Variants of a minibinder against a Coralloluteibacterium DUF1876 protein

The target is a DUF1876 domain-containing protein from Coralloluteibacterium.

Target sequence: MTERFTRHETYEDYAITIRAHRAEADAAWELRVDIANPEGVRCMPAQRIANVEGASREDVAEVGLEQARILVYEFQKYGLEHQSRPPAED

Starting binder sequence: SAELEQQLRYLWGRIDRLWEQIDEVIESGSPGSPEELESLYQQYSSAQRAFLKVLKEIAEERRAAQ

Co-folded model of the target and the binder:
Amino acid sequence: MTERFTRHETYEDYAITIRAHRAEADAAWELRVDIANPEGVRCMPAQRIANVEGASREDVAEVGLEQARILVYEFQKYGLEHQSRPPAED
Amino acid sequence: SAELEQQLRYLWGRIDRLWEQIDEVIESGSPGSPEELESLYQQYSSAQRAFLKVLKEIAEERRAAQ
């Protein structure tokens, strides 16, 4: 009944992990998107995308990937250094 | 600025704590879970928007300083 999958992608050397789950085969997907910089360090908190529908797992994952690419693009274009450190590291 | 960076870390910590609460609600499966989960997701959505806004403000501040 519970269904889940994971996709790993790279965009501009950032590592993107998309974790999707749904409670039932006909339910919409819930996505959790994690983004790490090229050194493998998380550069922002995990992003949620709710109620994702798609004809295939590939279509669903693409929604998460598009969101991640937008965030990476904004991160790079604003010239942000590593100011986004996980709070537990201090 | 130090204020913006401190705010960014605060929002990141809050989002991480919200994810922990969301995971606990999902795992519990209690009868009130859908309503509780929706409330947590709304809080998450608000915090996520605030986080991205602060990121943008930091970037604008740094560009202006160059």

All structures and binding outcomes described here come from computational prediction, not from measurement.

1. Our model estimates that tryptophan in place of Leu52, on the binder's second helix, greatly boosts binding. Leucine touches only target Leu71, whereas the larger indole also reaches target Met44, probably burying more hydrophobic surface. This mutant becomes the incumbent, the best design so far and the basis for further swaps. (Residues are the binder's unless attributed to the target.)

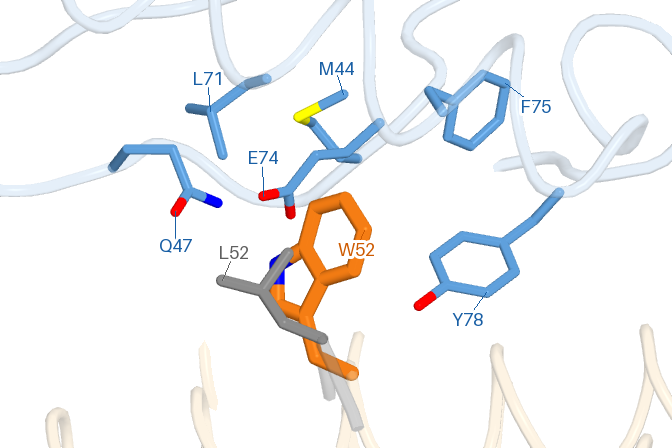
Tryptophan (orange) in place of Leu52 (gray), with target residues including Met44 and Leu71 in blue. These views use one predicted model apiece and draw its polar contacts as dashes; the text follows the consensus of the predictions, so the two can differ.

2. With phenylalanine in place of Trp19 and tyrosine in place of Lys56, predicted binding appears diminished. Phe19, on the first helix, still lies against target Arg32, Ala46 and Arg48, but lacks the indole NH that hydrogen-bonds to the Ala46 backbone. That loss may outweigh the new contacts of Tyr56 with target Glu74 and Tyr78. The incumbent stands.

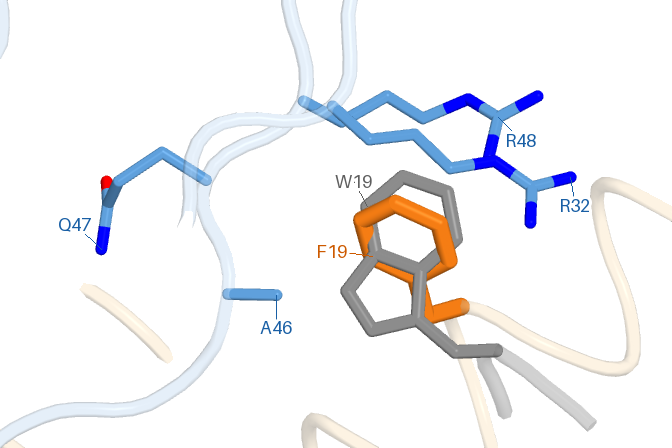
Phenylalanine in place of Trp19, with target Arg32, Ala46, Gln47 and Arg48.

3. In the mutant with isoleucine in place of Arg9, arginine in place of Trp12 and tyrosine in place of Gln48, the modelled association is far weaker than the incumbent's. The binder cannot be placed reliably, so its new contacts are unknown. Removing Trp12 is a plausible cause, since it covers the target's Arg42–Pro45 and Arg85–Pro87 loops, but the swaps cannot be separated. None is kept.

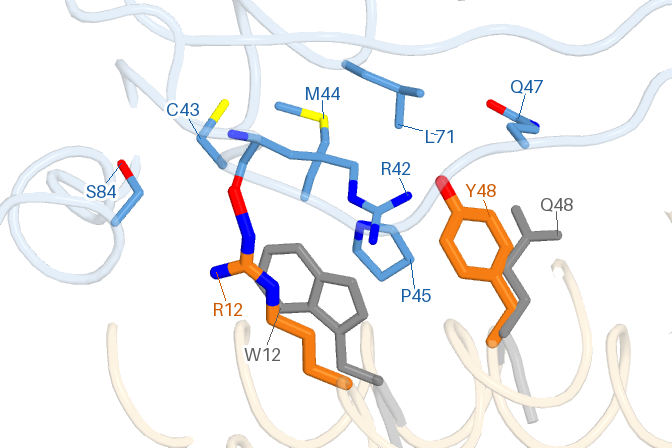
Arginine in place of Trp12 and tyrosine in place of Gln48, with target Arg42–Pro45, Gln47 and Leu71.

4. With glutamate in place of Trp19 and serine in place of Tyr41, predicted affinity decreases sharply. Glu19 forms salt bridges with target Arg32 and Arg48 but loses the Ala46 backbone bond, while Ser41 gives up tyrosine's contact with target Arg48. Charge pairing seems a poor substitute for two aromatic rings beside these arginines, and both swaps are discarded.

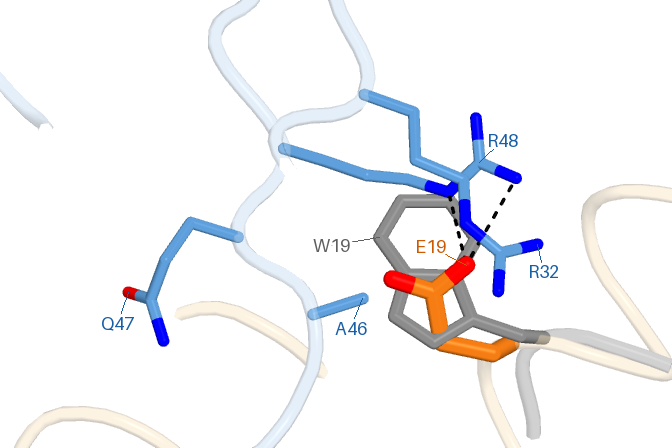
Glutamate in place of Trp19, with target Arg32, Ala46 and Arg48.

5. For aspartate in place of Glu27 and glutamine in place of Glu36, we would expect stronger binding than the incumbent's. Glu27 only grazes target Arg4, on a strand, whereas the shorter aspartate forms a salt bridge with it. Position 36 has no lasting target contact either way, so the bridge is the likelier explanation. Both swaps enter the incumbent.

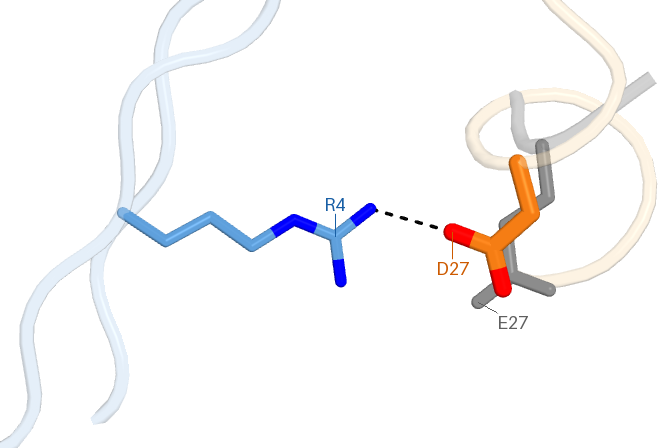
Aspartate in place of Glu27, with target Arg4.

6. The model estimates that phenylalanine in place of Tyr44 greatly diminishes binding. Only a hydroxyl is removed, but with it go hydrogen bonds to the backbone of target Ala46 and Arg48. The ring still rests on target Arg48, though no longer on Gln47. The hydroxyl appears to anchor the second helix, and tyrosine stays.

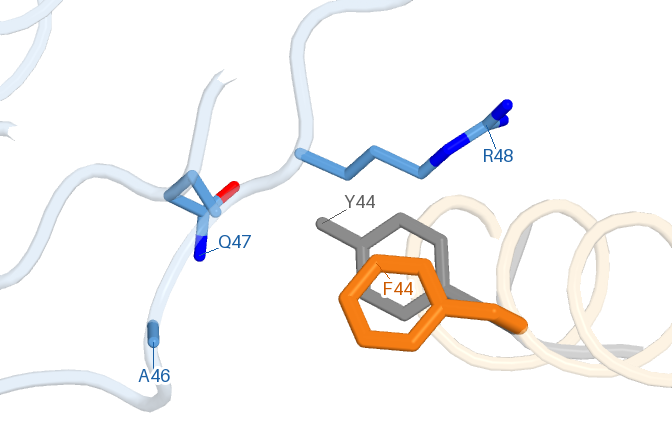
Phenylalanine in place of Tyr44, with target Ala46, Gln47 and Arg48.

7. With arginine in place of Leu8, tryptophan in place of Phe51 and isoleucine in place of Ala59, computed binding appears much diminished. Arg8 hydrogen-bonds to target Gln83 and Trp51 reaches target Phe75. However, Trp52 leaves target Met44, positions 56 and 59 leave target Tyr78, and Arg62 loses its bond to target Gln83. The added bulk may displace existing contacts, though no single swap can be blamed. The mutant is dropped.

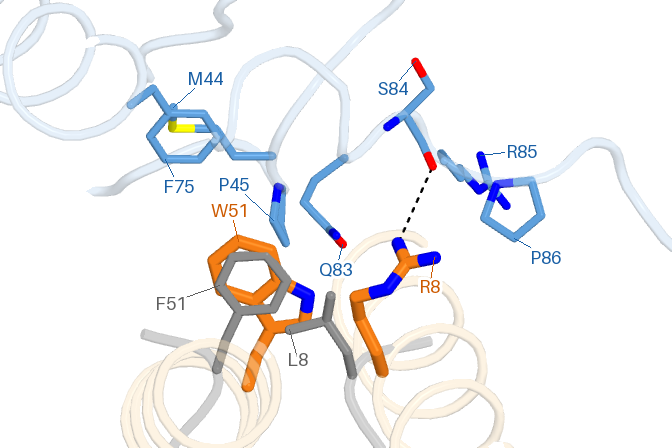
Tryptophan in place of Phe51 and arginine in place of Leu8, with target Met44, Pro45, Phe75 and Gln83.

8. With arginine in place of Leu8, glycine in place of Tyr41 and asparagine in place of Leu55, the predicted interaction is far weaker than the incumbent's. Arg8 makes only glancing contacts, and Gly41 all but leaves target Arg48. Asn55 keeps target Leu80 but loses Phe75, setting an amide against a hydrophobic surface that probably suits it poorly. The incumbent is unchanged.

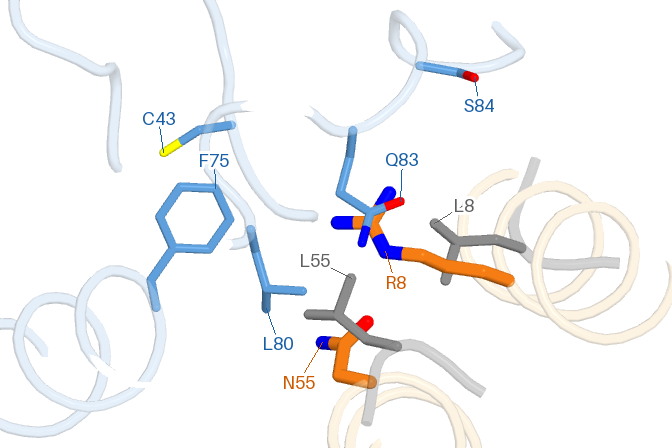
Asparagine in place of Leu55 and arginine in place of Leu8, with target Phe75, Leu80 and Gln83.

9. As a result of alanine in place of Trp19 and lysine in place of Arg62, modelled affinity falls steeply. Lys62 preserves arginine's contacts with target Gln83, whereas Ala19 loses target Arg32 and Ala46, backbone bond included. The missing indole is thus the likelier cause, even though Asp16 now bonds to that backbone. Neither swap is retained.

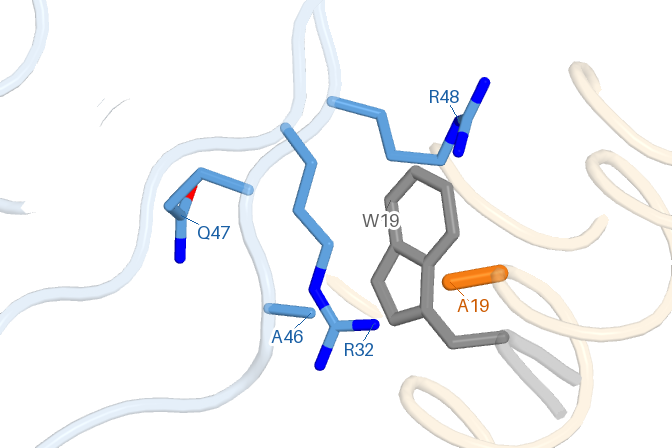
Alanine in place of Trp19, with target Arg32, Ala46 and Arg48.

10. For phenylalanine in place of Ile15, we would expect far weaker binding than the incumbent's. Isoleucine sits against target Pro45, and the mutant yields no dependable binding arrangement. The ring may be too large for this spot on the first helix, so Ile15 remains.

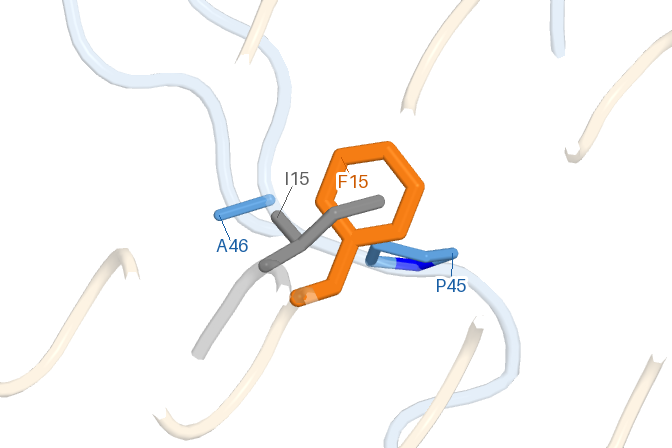
Phenylalanine in place of Ile15, with target Pro45 and Ala46.

11. Our model estimates that tyrosine in place of Asp23 leaves binding essentially unchanged. A salt bridge to target Arg32 gives way to a ring lying against the same residue. Arginine can partner either a carboxylate or an aromatic face, and here the two seem comparable. The incumbent keeps aspartate.

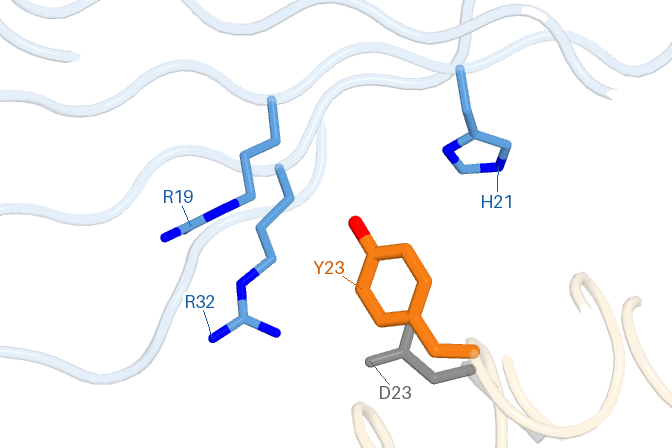
Tyrosine in place of Asp23, with target Arg19, His21 and Arg32.

12. In the presence of leucine in place of Ile26 and tryptophan in place of Phe51, predicted binding appears enhanced. Both keep their partners, target His21 for position 26 and target Met44 and Pro45 for position 51, while Trp52 gains target Glu74. The fit may be closer, but the contacts do not show which swap helps. Trp51 is evidently compatible with an improvement, despite its presence in mutant 7. Both are carried forward.

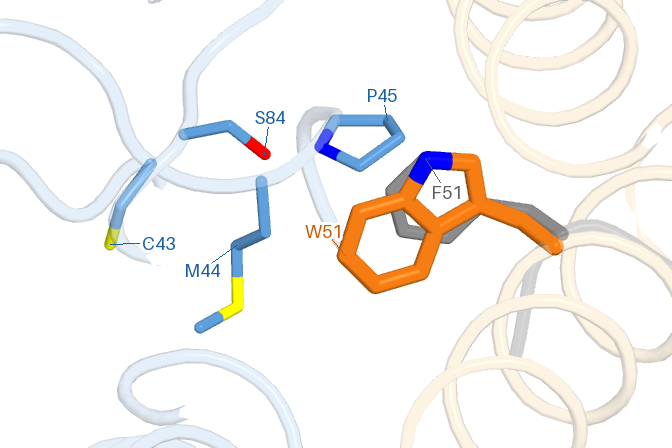
Tryptophan in place of Phe51, with target Cys43, Met44 and Pro45.

13. With tyrosine in place of Leu8 and histidine in place of Lys56, the computed association is far weaker than the incumbent's. Tyr8 gains target Gln83 and a bond to the target Cys43 backbone, but His56 loses target Tyr78. Trp52 also loses target Met44 and a hydrogen bond to target Gln47. As in the Arg8 mutants, a larger residue at position 8 accompanies a disturbed Trp52, which may explain the decline. Both swaps are set aside.

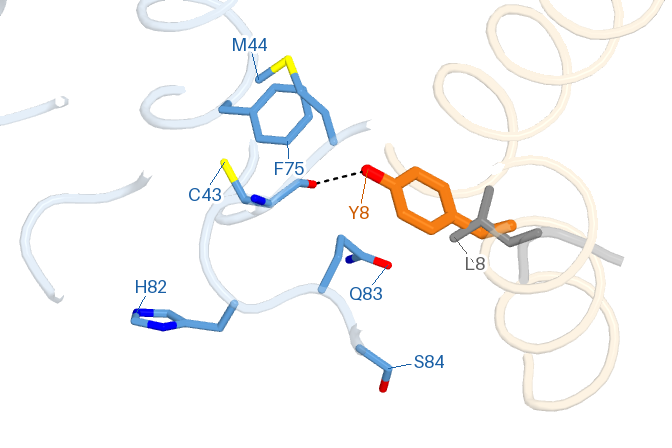
Tyrosine in place of Leu8, with target Cys43, Met44 and Gln83.

14. With glutamate in place of Gln48 and alanine in place of Leu55, predicted affinity holds. Glu48 loses the hydrogen bond to target Gln47, and Ala55 touches target Leu80 where leucine touches Tyr78. New contacts from Ile58 to target Gln83 and from Arg62 to the target Gly79 backbone may compensate. A small nonpolar residue seems tolerable at position 55, but the incumbent is retained.

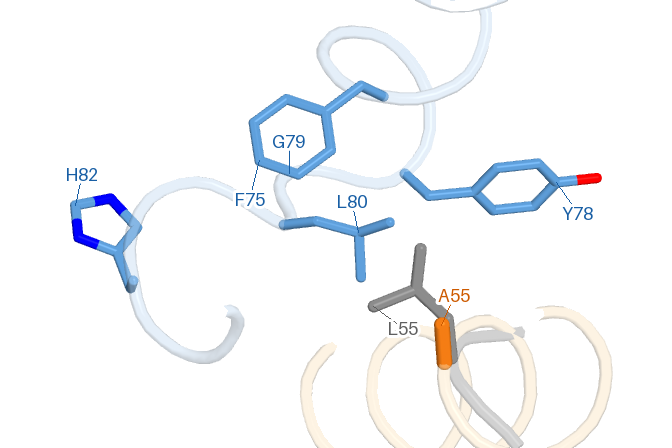
Alanine in place of Leu55, with target Phe75, Tyr78 and Leu80.

15. For isoleucine in place of Leu26, tryptophan in place of Tyr41 and phenylalanine in place of Trp52, we would expect much weaker binding than the incumbent's. Ile26 loses target His21, while Trp41 keeps target Arg48. Phe52 retains only target Leu71, forfeiting Met44, Glu74, Phe75 and the bond to Gln47. Given mutant 1, this last swap probably matters most. All three are rejected.

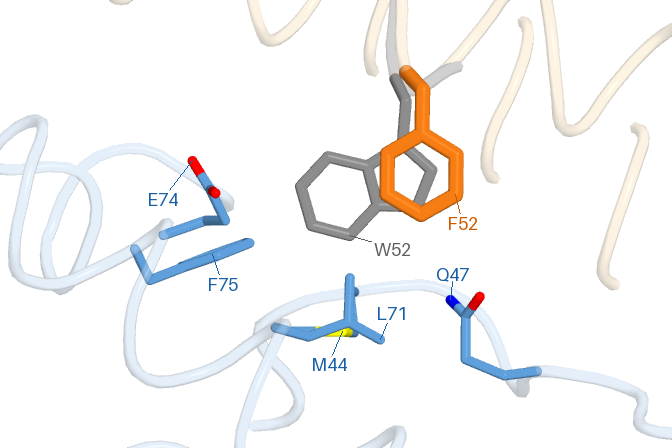
Phenylalanine in place of Trp52, with target Met44, Gln47, Leu71, Glu74 and Phe75.

16. The model estimates that glutamine in place of Leu55, with lysine in place of Arg63, greatly diminishes binding. Position 63 has no stable target contact either way. Gln55 trades target Tyr78 for Leu80 and a hydrogen bond to Ser84, while Trp52 loses target Gln47 and Glu74. Since the Ala55 mutant holds and the Asn55 mutant does not, polarity seems a likelier problem than loss of leucine's bulk. The incumbent stands.

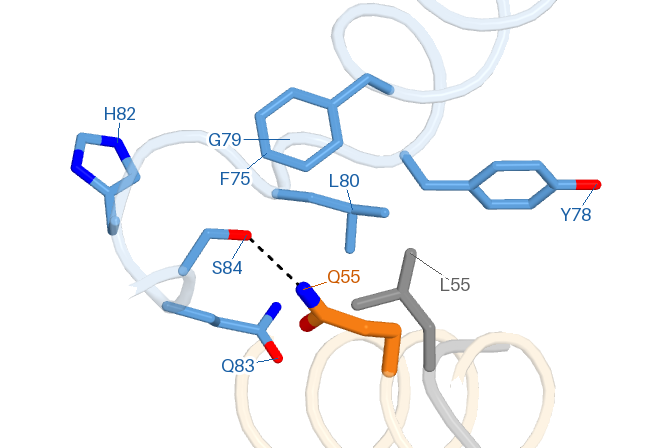
Glutamine in place of Leu55, with target Tyr78, Leu80 and Ser84.

17. With glycine in place of Tyr41, modelled binding appears diminished. The ring that rests on target Arg48 is gone, and glycine may also loosen the helix. The decline is milder than for mutant 8, suggesting that its other swaps contribute there. Tyr41 is kept.

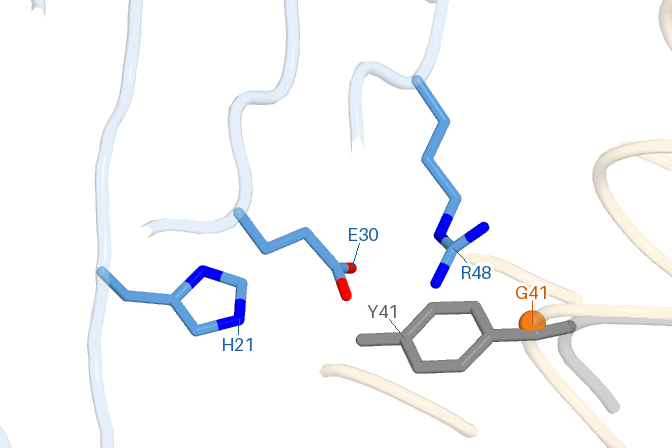
Glycine in place of Tyr41, with target His21, Glu30 and Arg48.

18. With arginine in place of Glu5, aspartate in place of Ser45 and asparagine in place of Gln48, the predicted interaction is stronger than the incumbent's. Unlike glutamate, Arg5 reaches target Gln83, lying against it and forming a hydrogen bond. Asp45 only brushes target Arg48, though their charges are complementary, and Asn48 preserves the bond to target Gln47. Arg5 offers the clearest explanation but is not tested alone. All three join the incumbent.

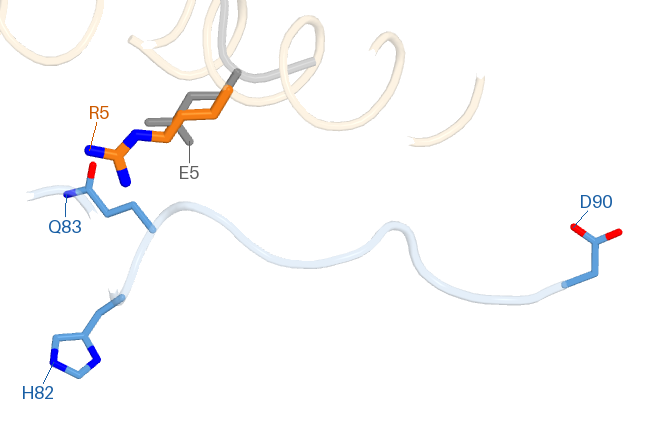
Arginine in place of Glu5, with target His82, Gln83 and Asp90.

19. As a result of phenylalanine in place of Arg9 and leucine in place of Trp51, computed affinity decreases. Phe9 gains target Pro86, but Leu51 keeps only target Pro45, losing Met44. Arg5 also packs less against target Gln83, and Trp12 leaves target Pro87. Either swap could be responsible, and neither is adopted.

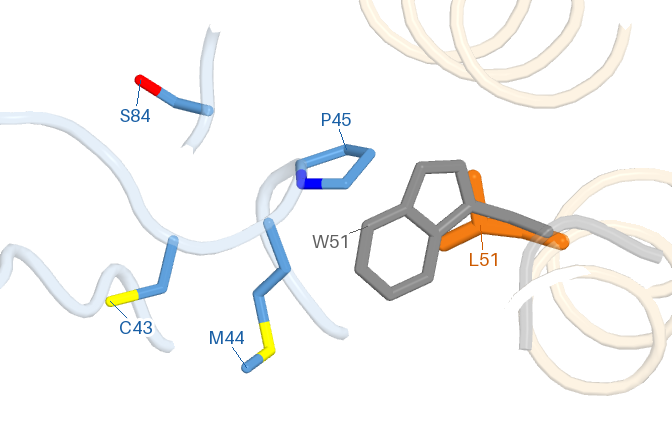
Leucine in place of Trp51, with target Cys43, Met44 and Pro45.

Mutant 18 is the best design overall, with a confidently modelled interface and far stronger predicted binding than the starting binder. It carries Arg5, Leu26, Asp27, Gln36, Asp45, Asn48, Trp51 and Trp52.

Final binder sequence: SAELRQQLRYLWGRIDRLWEQIDEVLDSGSPGSPEQLESLYQQYDSANRAWWKVLKEIAEERRAAQ

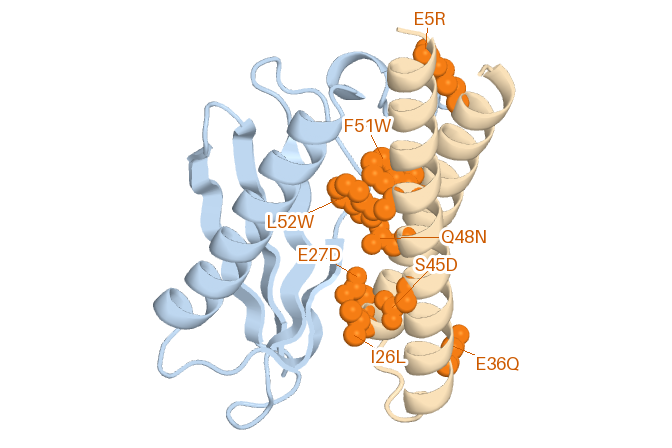
The final complex, with the target in pale blue, the binder in pale orange and side chains that differ from the start as orange spheres.

The predictions favor large aromatic side chains around the target's Arg42–Arg48 stretch. Trp12 covers the loops, Trp51 lies on target Met44 and Pro45, Trp52 spans target Met44 and Leu71, and Tyr41 rests on target Arg48. Trp19 and Tyr44 add hydrogen bonds to the target backbone, which phenylalanine cannot supply. Single swaps directly support the choices at positions 41, 44 and 52, and isoleucine over phenylalanine at 15, while the other preferences are inferred from combined swaps or contacts.

Around this core, the models favor aspartates at 16 and 27 facing target Arg42 and Arg4, aspartate or tyrosine at 23 facing target Arg32, and arginine at 5 reaching target Gln83. They argue against shrinking the aromatic anchors, enlarging positions 8 or 15, and placing a polar amide at 55, even where a swap brings a new hydrogen bond or salt bridge.